# Reshaping a nanobody interface on an Aerococcus HicB-like antitoxin

The surface this nanobody covers combines a helical face, an adjoining patch of β-strands and a histidine and phenylalanine near the C-terminus. Much of it is nonpolar, with acidic side chains scattered across and around it. It belongs to an Aerococcus protein containing a HicB-like antitoxin domain, and the sequence here may be just one domain of that protein.

Target: MYLYYAIFTPSAGQFAIEFPDLEGAFSCGEDMDEALYMAKDLLEGWLIIAEEEGDPIPTPSLPDDLLVPEDALVLPIEVDLAQAKKKHFPSAE

Starting nanobody: QVQLQESGGGLVQPGGSLRLSCAASGFTFSKNYMYWVRQAPEKGLEWVSTISTLGRTTYYADSVKGRFTVSRDNAKNTLYLQMNSLKPEDAAQYYCAKLESGATGIIELYRGQGTQVTVSS

Predicted structure:
């Protein structure tokens, strides 16, 4: 089980998404429901690739340690990596 | 340092097909969401497609759904756009793009030089 905080920044009626602890982890969504879905998908993919490639997985920052723009939301995103792998790579022969 | 190099554009008849490629370097391609955007004359930048890091989740603008297919090969650091049933309104400069952190934490779109798609009757 992994938990990382994502920053959701409103911009032009949409949301920009960033995981500050994770290199290259950016996405966006048209509304908050899509943004939450995108954040979870982004974290799942990032962790699967990091494990597959043997990359170090960073220790999550506490929300108080993040540099957060005034208009942004900070939300925890949780991933069970075993479930994420099963979801993205169902058994195939 | 980040580089995105699009290719595969050209002239095609209505109803024809093209396959665009984008060679990526200078960043960890596999850990980045990737985007196709396009710009026609006298129009702003238009989002075309999004693909997740694993390539398993794809999104399309309504104007291209069912005709365009985005894919990626993370081992080759390459993004693709298969364009079928091309229409005159698809004519544009097509850009491969990623999001990145700009100065002061502003998230910005970085795009390559683009490749021209022309659809002639």
């Amino acid at each position: 089980m992994y938990l990382y905080y994502a920053i959701f920044t409103p911009s032009a009626g949409q949301f920009a998404i960033e995981f500050p602890d994770l290199e290259g982890a950016f996405s966006c969504g048209e509304d908050m429901d899509e943004a939450l879905y995108m954040a979870k998908d982004l974290l799942e993919g990032w962790l699967i690739i990091a494990e597959e490639e043997g990359d170090p997985i960073p220790t999550p920052s506490l929300p108080d340690d993040l540099l957060v723009p005034e208009d942004a939301l900070v939300l925890p995103i949780e991933v069970d990596l075993a479930q994420a792998k099963k979801k993205h790579f169902p058994s195939a022969e | 340092q980040v580089q995105l190099q699009e290719s595969g554009g050209g002239l095609v008849q209505p109803g024809g097909s093209l396959r665009l490629s984008c060679a990526a370097s200078g960043f960890t391609f596999s850990k980045n969401y990737m985007y196709w955007v396009r710009q026609a004359p006298e129009k702003g930048l238009e989002w075309v497609s999004t693909i997740s890091t694993l390539g398993r989740t794809t999104y399309y603008a309504d104007s291209v759904k069912g005709r365009f297919t985005v894919s990626r090969d993370n081992a080759k650091n390459t993004l693709y756009l298969q364009m079928n049933s091309l229409k005159p309104e698809d004519a544009a400069q097509y850009y491969c793009a990623k999001l990145e952190s700009g100065a002061t934490g502003i998230i910005e779109l970085y795009r390559g030089q683009g490749t021209q798609v022309t659809v002639s009757s």

All structures here are computed, and the effect of each change is inferred from the predicted interface rather than measured.

At the outset, the nanobody's CDR1 and CDR2 loops mostly cover the helical face, from target M38 to A50, with CDR2 also reaching target H88 and F89. CDR3 lies over the strands around target F26.

## Y33S/E100M

This pair is predicted to impair binding severely. Binder Y33 in CDR1 rests against target S27, M38 and L42 and hydrogen bonds to D41, while binder E100 in CDR3 only grazes target F26. The variant cannot be placed reliably on the target. Losing the tyrosine's ring and reach is the likelier cause, though the two changes are not separated.

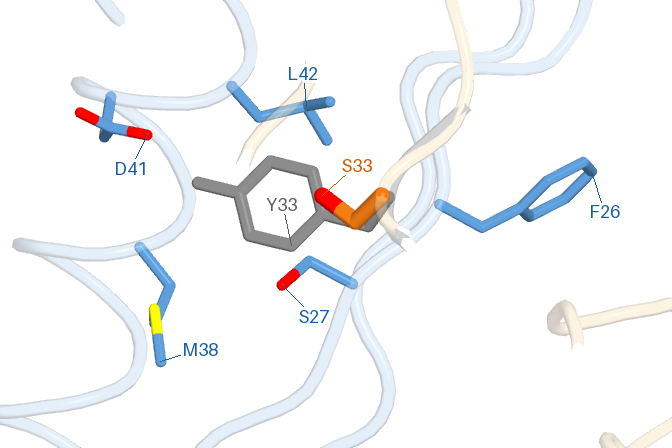
Y33S, with the variant laid onto the earlier pose, showing the old side chain in gray, the new one in orange and target F26, S27, M38, D41 and L42 in blue. Throughout, dashed lines are the polar contacts of just the one model drawn; the discussion ignores those that don't recur across predictions.

## Y35D/Y59F

The modelled interaction gets much weaker with Y35D/Y59F. Binder Y35 lightly touches target F26, S27 and C28, and binder Y59 leans on target M38. Phenylalanine preserves a ring, whereas aspartate puts a charge beside an uncharged patch, which may be the greater cost. No dependable pose emerges to check this.

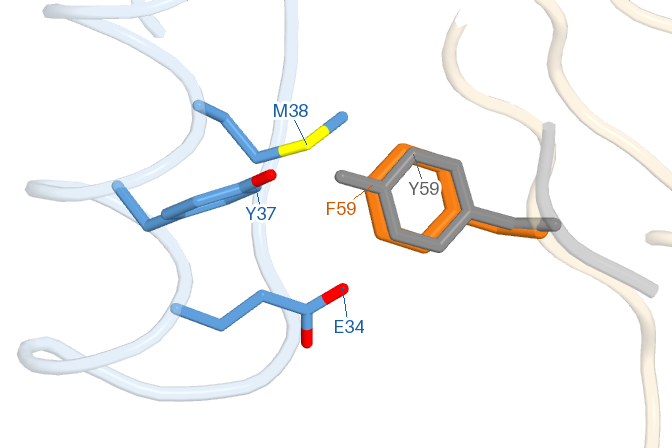
Y59F beside target E34, Y37 and M38.

## L99M

L99M alone makes a far poorer predicted binder. The CDR3 leucine sits against target F26 and S27, and methionine keeps both contacts while adding target C28. The contacts do not explain the loss, and touching more residues evidently need not mean a better fit.

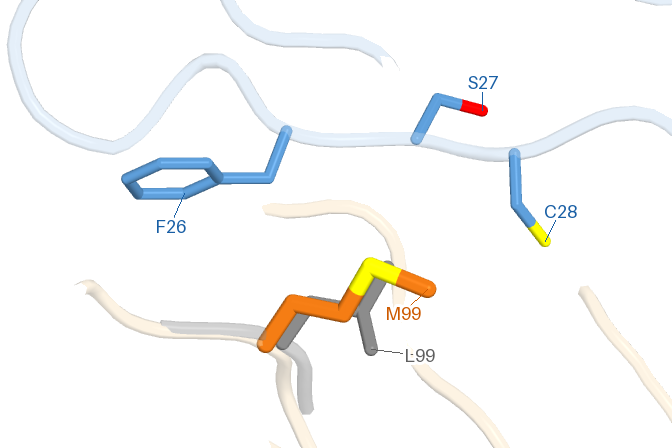
L99M with target F26, S27 and C28.

## N32K/S101I

Together, N32K and S101I are predicted to diminish binding sharply. Binder N32 lies against target G24, and binder S101 against target F26. Both replacements are bulkier, so crowding is possible, but the variant's placement is too uncertain to show it.

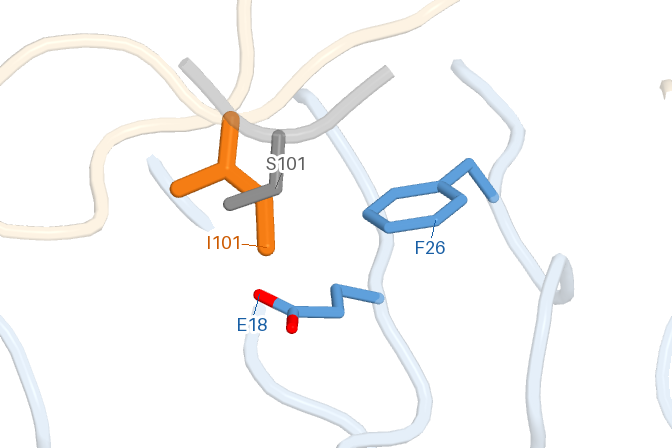
S101I near target E18 and F26.

## R56G/T57Y

This CDR2 pair is predicted to be strongly deleterious. Binder R56 hydrogen bonds to the backbone of target H88 and contacts F89, while binder T57 hydrogen bonds to target D41. Glycine removes one side chain and tyrosine greatly enlarges the other. Either could upset these polar contacts, and the model finds no convincing arrangement.

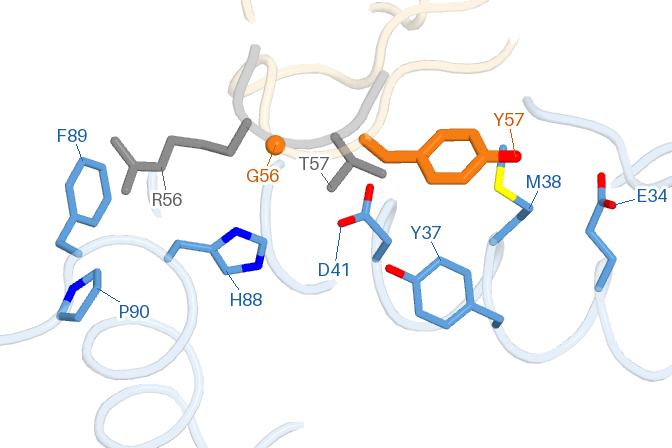
R56G/T57Y among target Y37, M38, D41, H88 and F89.

## T53L

T53L is predicted to improve binding, and this variant replaces the starting design as the running best. The CDR2 threonine only skims target L42, G45, W46 and I49, whereas leucine settles against all of them. A glycine on a helix leaves a hollow among its larger neighbours, and the longer, nonpolar leucine plausibly fills the one at target G45.

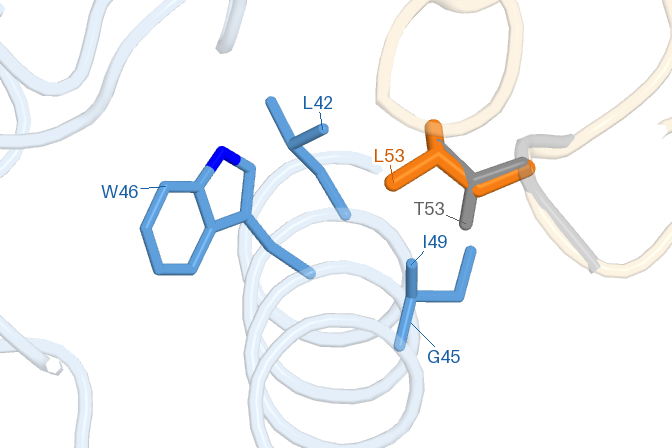
T53L facing target L42, G45, W46 and I49.

## Y33F/Y35V

Added to the T53L design, Y33F/Y35V greatly weakens the modelled interaction. Binder F33 lacks the hydroxyl that bonds to target D41, and binder V35 lacks the ring that approaches target F26, S27 and C28. Either loss could matter, and there is no trustworthy pose to inspect.

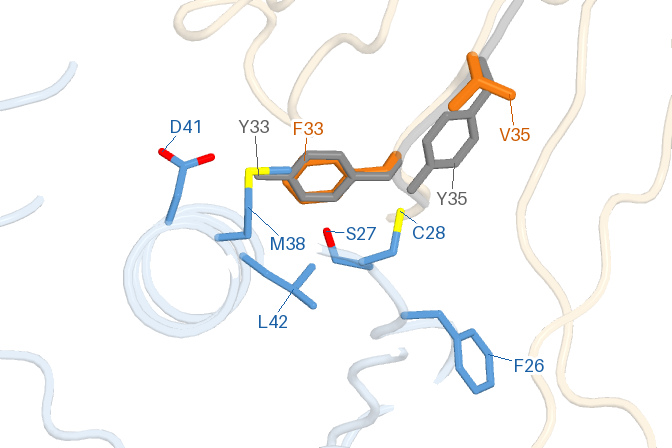
Y33F/Y35V with target F26, S27, C28, M38, D41 and L42.

## K31L/L54H

A much poorer predicted binder results from K31L/L54H. Binder K31 lays its chain along target W46, I49 and A50 and forms a salt bridge with target D55. Binder L54 nestles among target G45, I48, I49, H88 and F89. The variant has no well-defined binding mode, perhaps because it both gives up a charge pair and brings a polar ring into a greasy site.

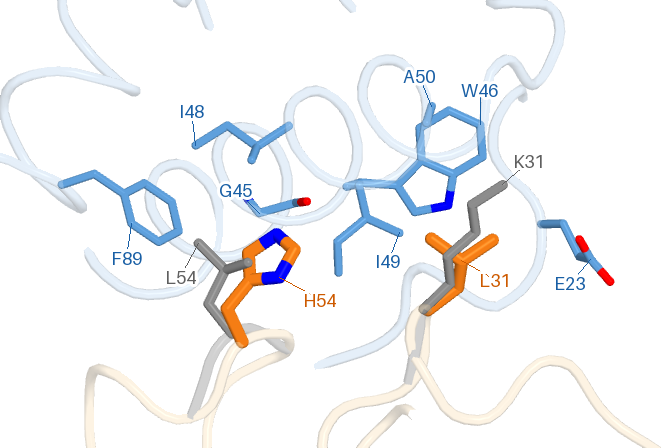
K31L/L54H, laid onto the earlier pose, with target G45, W46, I48, I49, A50 and F89.

## Y33A/L99G

Predicted binding falls steeply with Y33A/L99G. These truncations strip away the binder ring that spans target S27, M38 and L42, its hydrogen bond to target D41, and the leucine covering target F26 and S27. Losing so much contact surface probably explains why the nanobody no longer docks with any certainty.

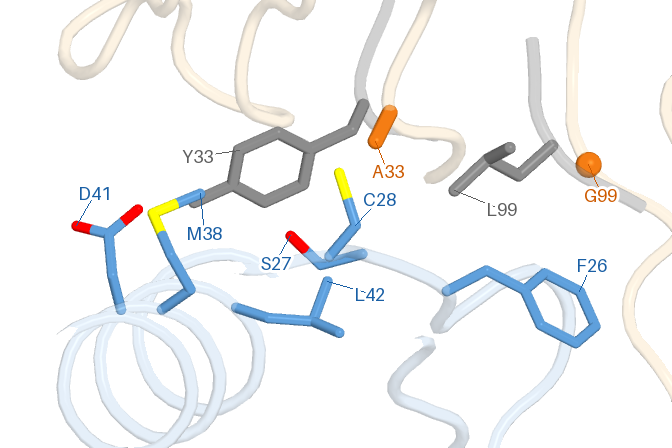
Y33A/L99G opposite target F26, S27, C28, M38, D41 and L42.

## T28N/L53F

This combination is predicted to impair binding heavily. Binder T28 is only marginally in touch with target E23, while binder L53 occupies the hollow formed by target L42, G45, W46 and I49. A rigid phenyl ring may be too large there, although the second change and an unreliable pose leave that open.

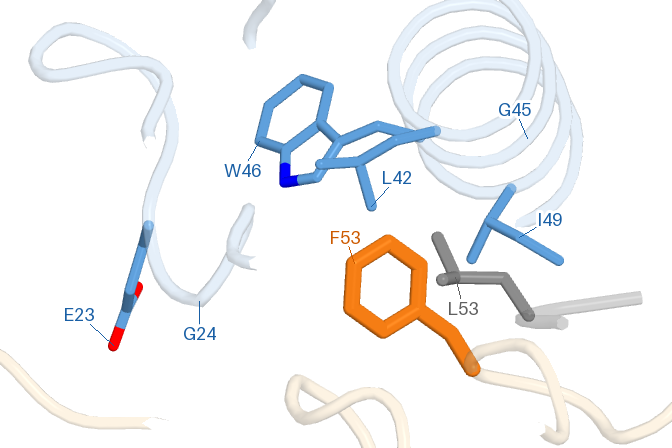
L53F with target E23, G24, L42, G45, W46 and I49.

## L54D

On its own, L54D is predicted to be highly deleterious. Binder L54 bridges target G45, I48 and I49 on one side and H88 and F89 on the other, and with aspartate the complex cannot be modelled confidently. The two side chains are similar in size, so the likely problem is burying a carboxylate among mostly nonpolar groups.

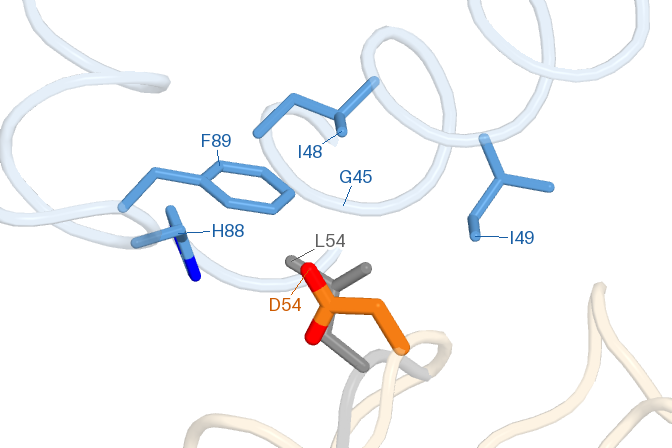
L54D among target G45, I48, I49, H88 and F89.

## Y35L/S101T

The modelled interaction becomes far weaker with Y35L/S101T. Binder Y35 brushes target F26, S27 and C28, and binder S101 meets target F26, but the new side chains cannot be located reliably. Aspartate, valine and leucine at binder position 35 have now all accompanied large losses. The tyrosine may matter more than its light contacts suggest, though each case includes another change.

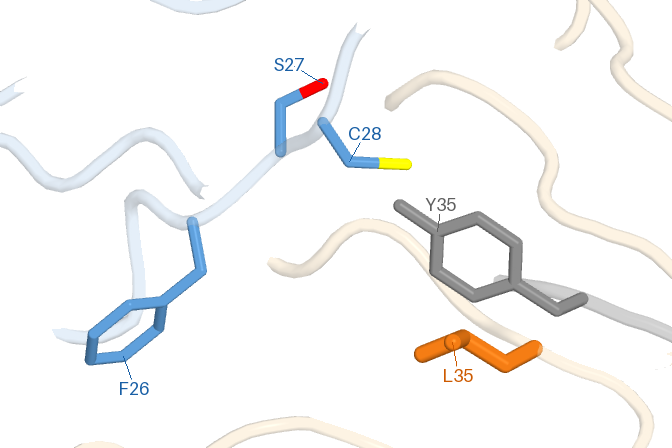
Y35L next to target F26, S27 and C28.

## S30R/E100Q

S30R/E100Q is predicted to boost binding, and both changes join T53L in the running best. Binder S30 contacts only target I49. Arginine keeps that contact, extends along target E53 and forms a salt bridge with target D55. Binder Q100 grazes target F26 just as the glutamate does, while binder S101 eases away from that ring.

The salt bridge is the visible gain. However, both changes make the nanobody more positive against an acidic target, so either may contribute.

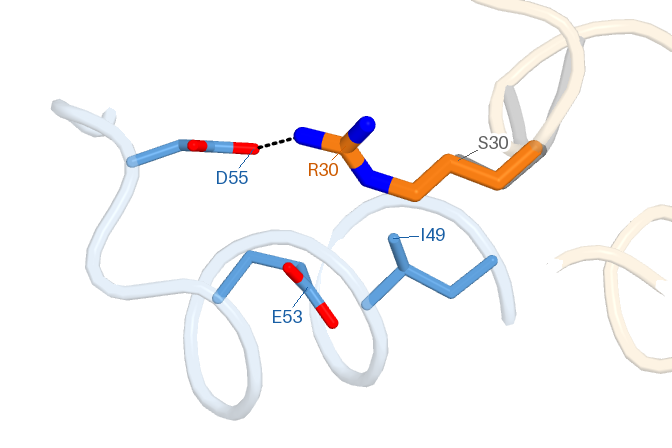
S30R with target I49, E53 and D55.

## R56Y

R56Y gives a poorer predicted binder, though the drop is smaller than the earlier ones. The tyrosine lies against target H88 and F89 but lacks the arginine's hydrogen bond to the H88 backbone. This suggests that a polar contact is worth more here than aromatic packing alone.

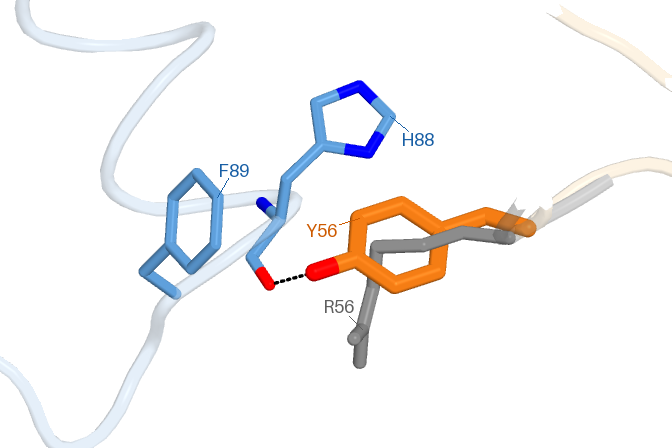
R56Y beside target H88 and F89.

## R56D/S101R

The modelled interaction gets stronger with R56D/S101R, and both are carried forward into the running best. Binder S101 scarcely reaches target E18 and F26, whereas arginine forms a salt bridge with E18. Binder D56 gives up the arginine's contact with target F89 but touches and hydrogen bonds to H88. Elsewhere, binder I107 loses its contact with target A16.

Binder D56 also sits near target D41, a potentially repulsive pairing. The new salt bridge may be outweighing that cost, so the aspartate cannot be assumed to help by itself.

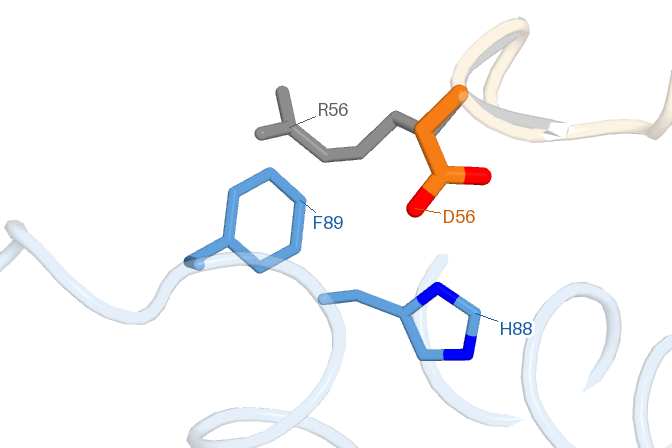
R56D beside target H88 and F89.

## Y59G/I107D

This pair is predicted to be roughly neutral, and the running best stays as it is. Binder G59 loses the tyrosine's contact with target M38. Binder I107 rests on target E18 and F26, whereas aspartate only skirts A16, F26 and S27. Meanwhile, binder R101 gains contact with target F26. That may compensate, or the lost contacts may simply contribute little.

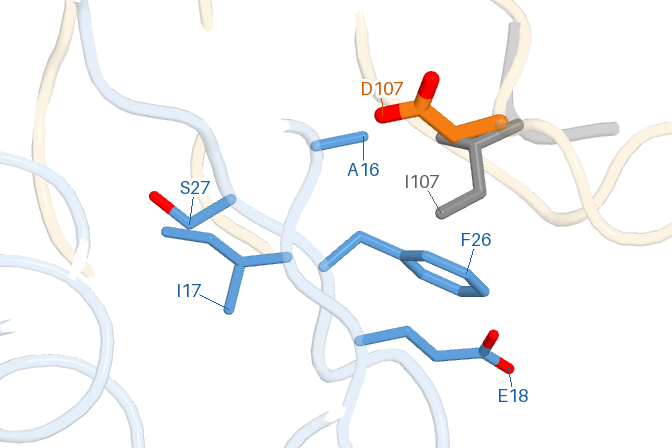
I107D near target A16, I17, E18, F26 and S27.

## L53S

L53S is predicted to diminish binding greatly. Where leucine fits against target L42, G45, W46 and I49, serine retains only a glancing contact with I49, and neighbouring binder L54 loses target F89. Binder K31 gains packing against target D55, and binder Y33 a hydrogen bond to the target L42 backbone, but these apparently cannot make up for emptying the hollow.

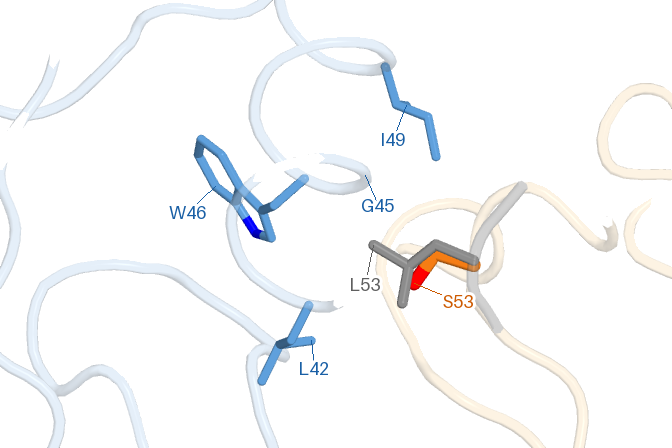
L53S facing target L42, G45, W46 and I49.

## Y33F/L54Y

The Y33F/L54Y variant is a far poorer predicted binder. Binder F33 still meets target S27 and L42 but cannot hydrogen bond to D41. Binder Y54 keeps target G45, I48, I49 and F89, loses H88 and gains a hydrogen bond to E52. The bond between binder T28 and target E23 also disappears. The missing hydroxyl at position 33 and the extra bulk at 54 are both plausible causes.

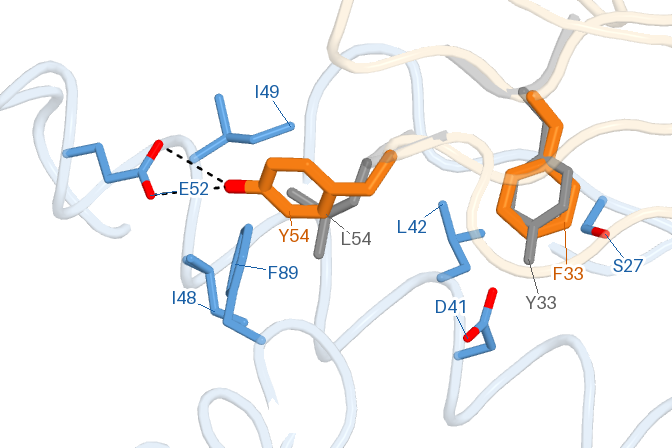
Y33F/L54Y with target S27, D41, L42, I48, I49, E52 and F89.

## The overall best: S30R/T53L/R56D/E100Q/S101R

The design carrying these changes is a far better predicted binder than the starting nanobody, and its interface is modelled with confidence.

Final nanobody: QVQLQESGGGLVQPGGSLRLSCAASGFTFRKNYMYWVRQAPEKGLEWVSTISLLGDTTYYADSVKGRFTVSRDNAKNTLYLQMNSLKPEDAAQYYCAKLQRGATGIIELYRGQGTQVTVSS

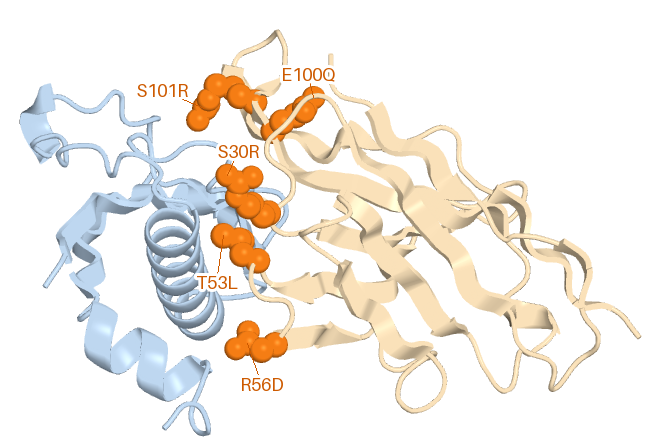
The whole final complex, with the target pale blue, the binder pale orange and the side chains that differ from the start as orange spheres.

## What this target wants from a binder

The predictions favor a nonpolar core on the helix around target G45 and I49, supplied by leucines at binder positions 53 and 54. Single changes support both: leucine outperforms threonine and serine at 53, and aspartate at 54. On the strands, binder position 99 prefers leucine even to methionine. The binder's tyrosines are also worth keeping at 33, bonded to target D41, and at 35, against target C28, although that evidence comes entirely from paired changes.

Around this core, the better models match target acids with long, positive side chains: binder R30 and K31 with target D55, and binder R101 with target E18. Binder position 56 appears to accept either charge, with a hydrogen bond to target H88 as the common feature. Binder positions 59 and 107 look more forgiving, at least when changed together with R101 present.

The predictions argue against small polar or charged residues in place of the CDR2 leucines and, less conclusively, against aromatic rings there. They favor filling the helical hollow with an aliphatic side chain, preserving the CDR1 tyrosines and adding complementary charges at the rim.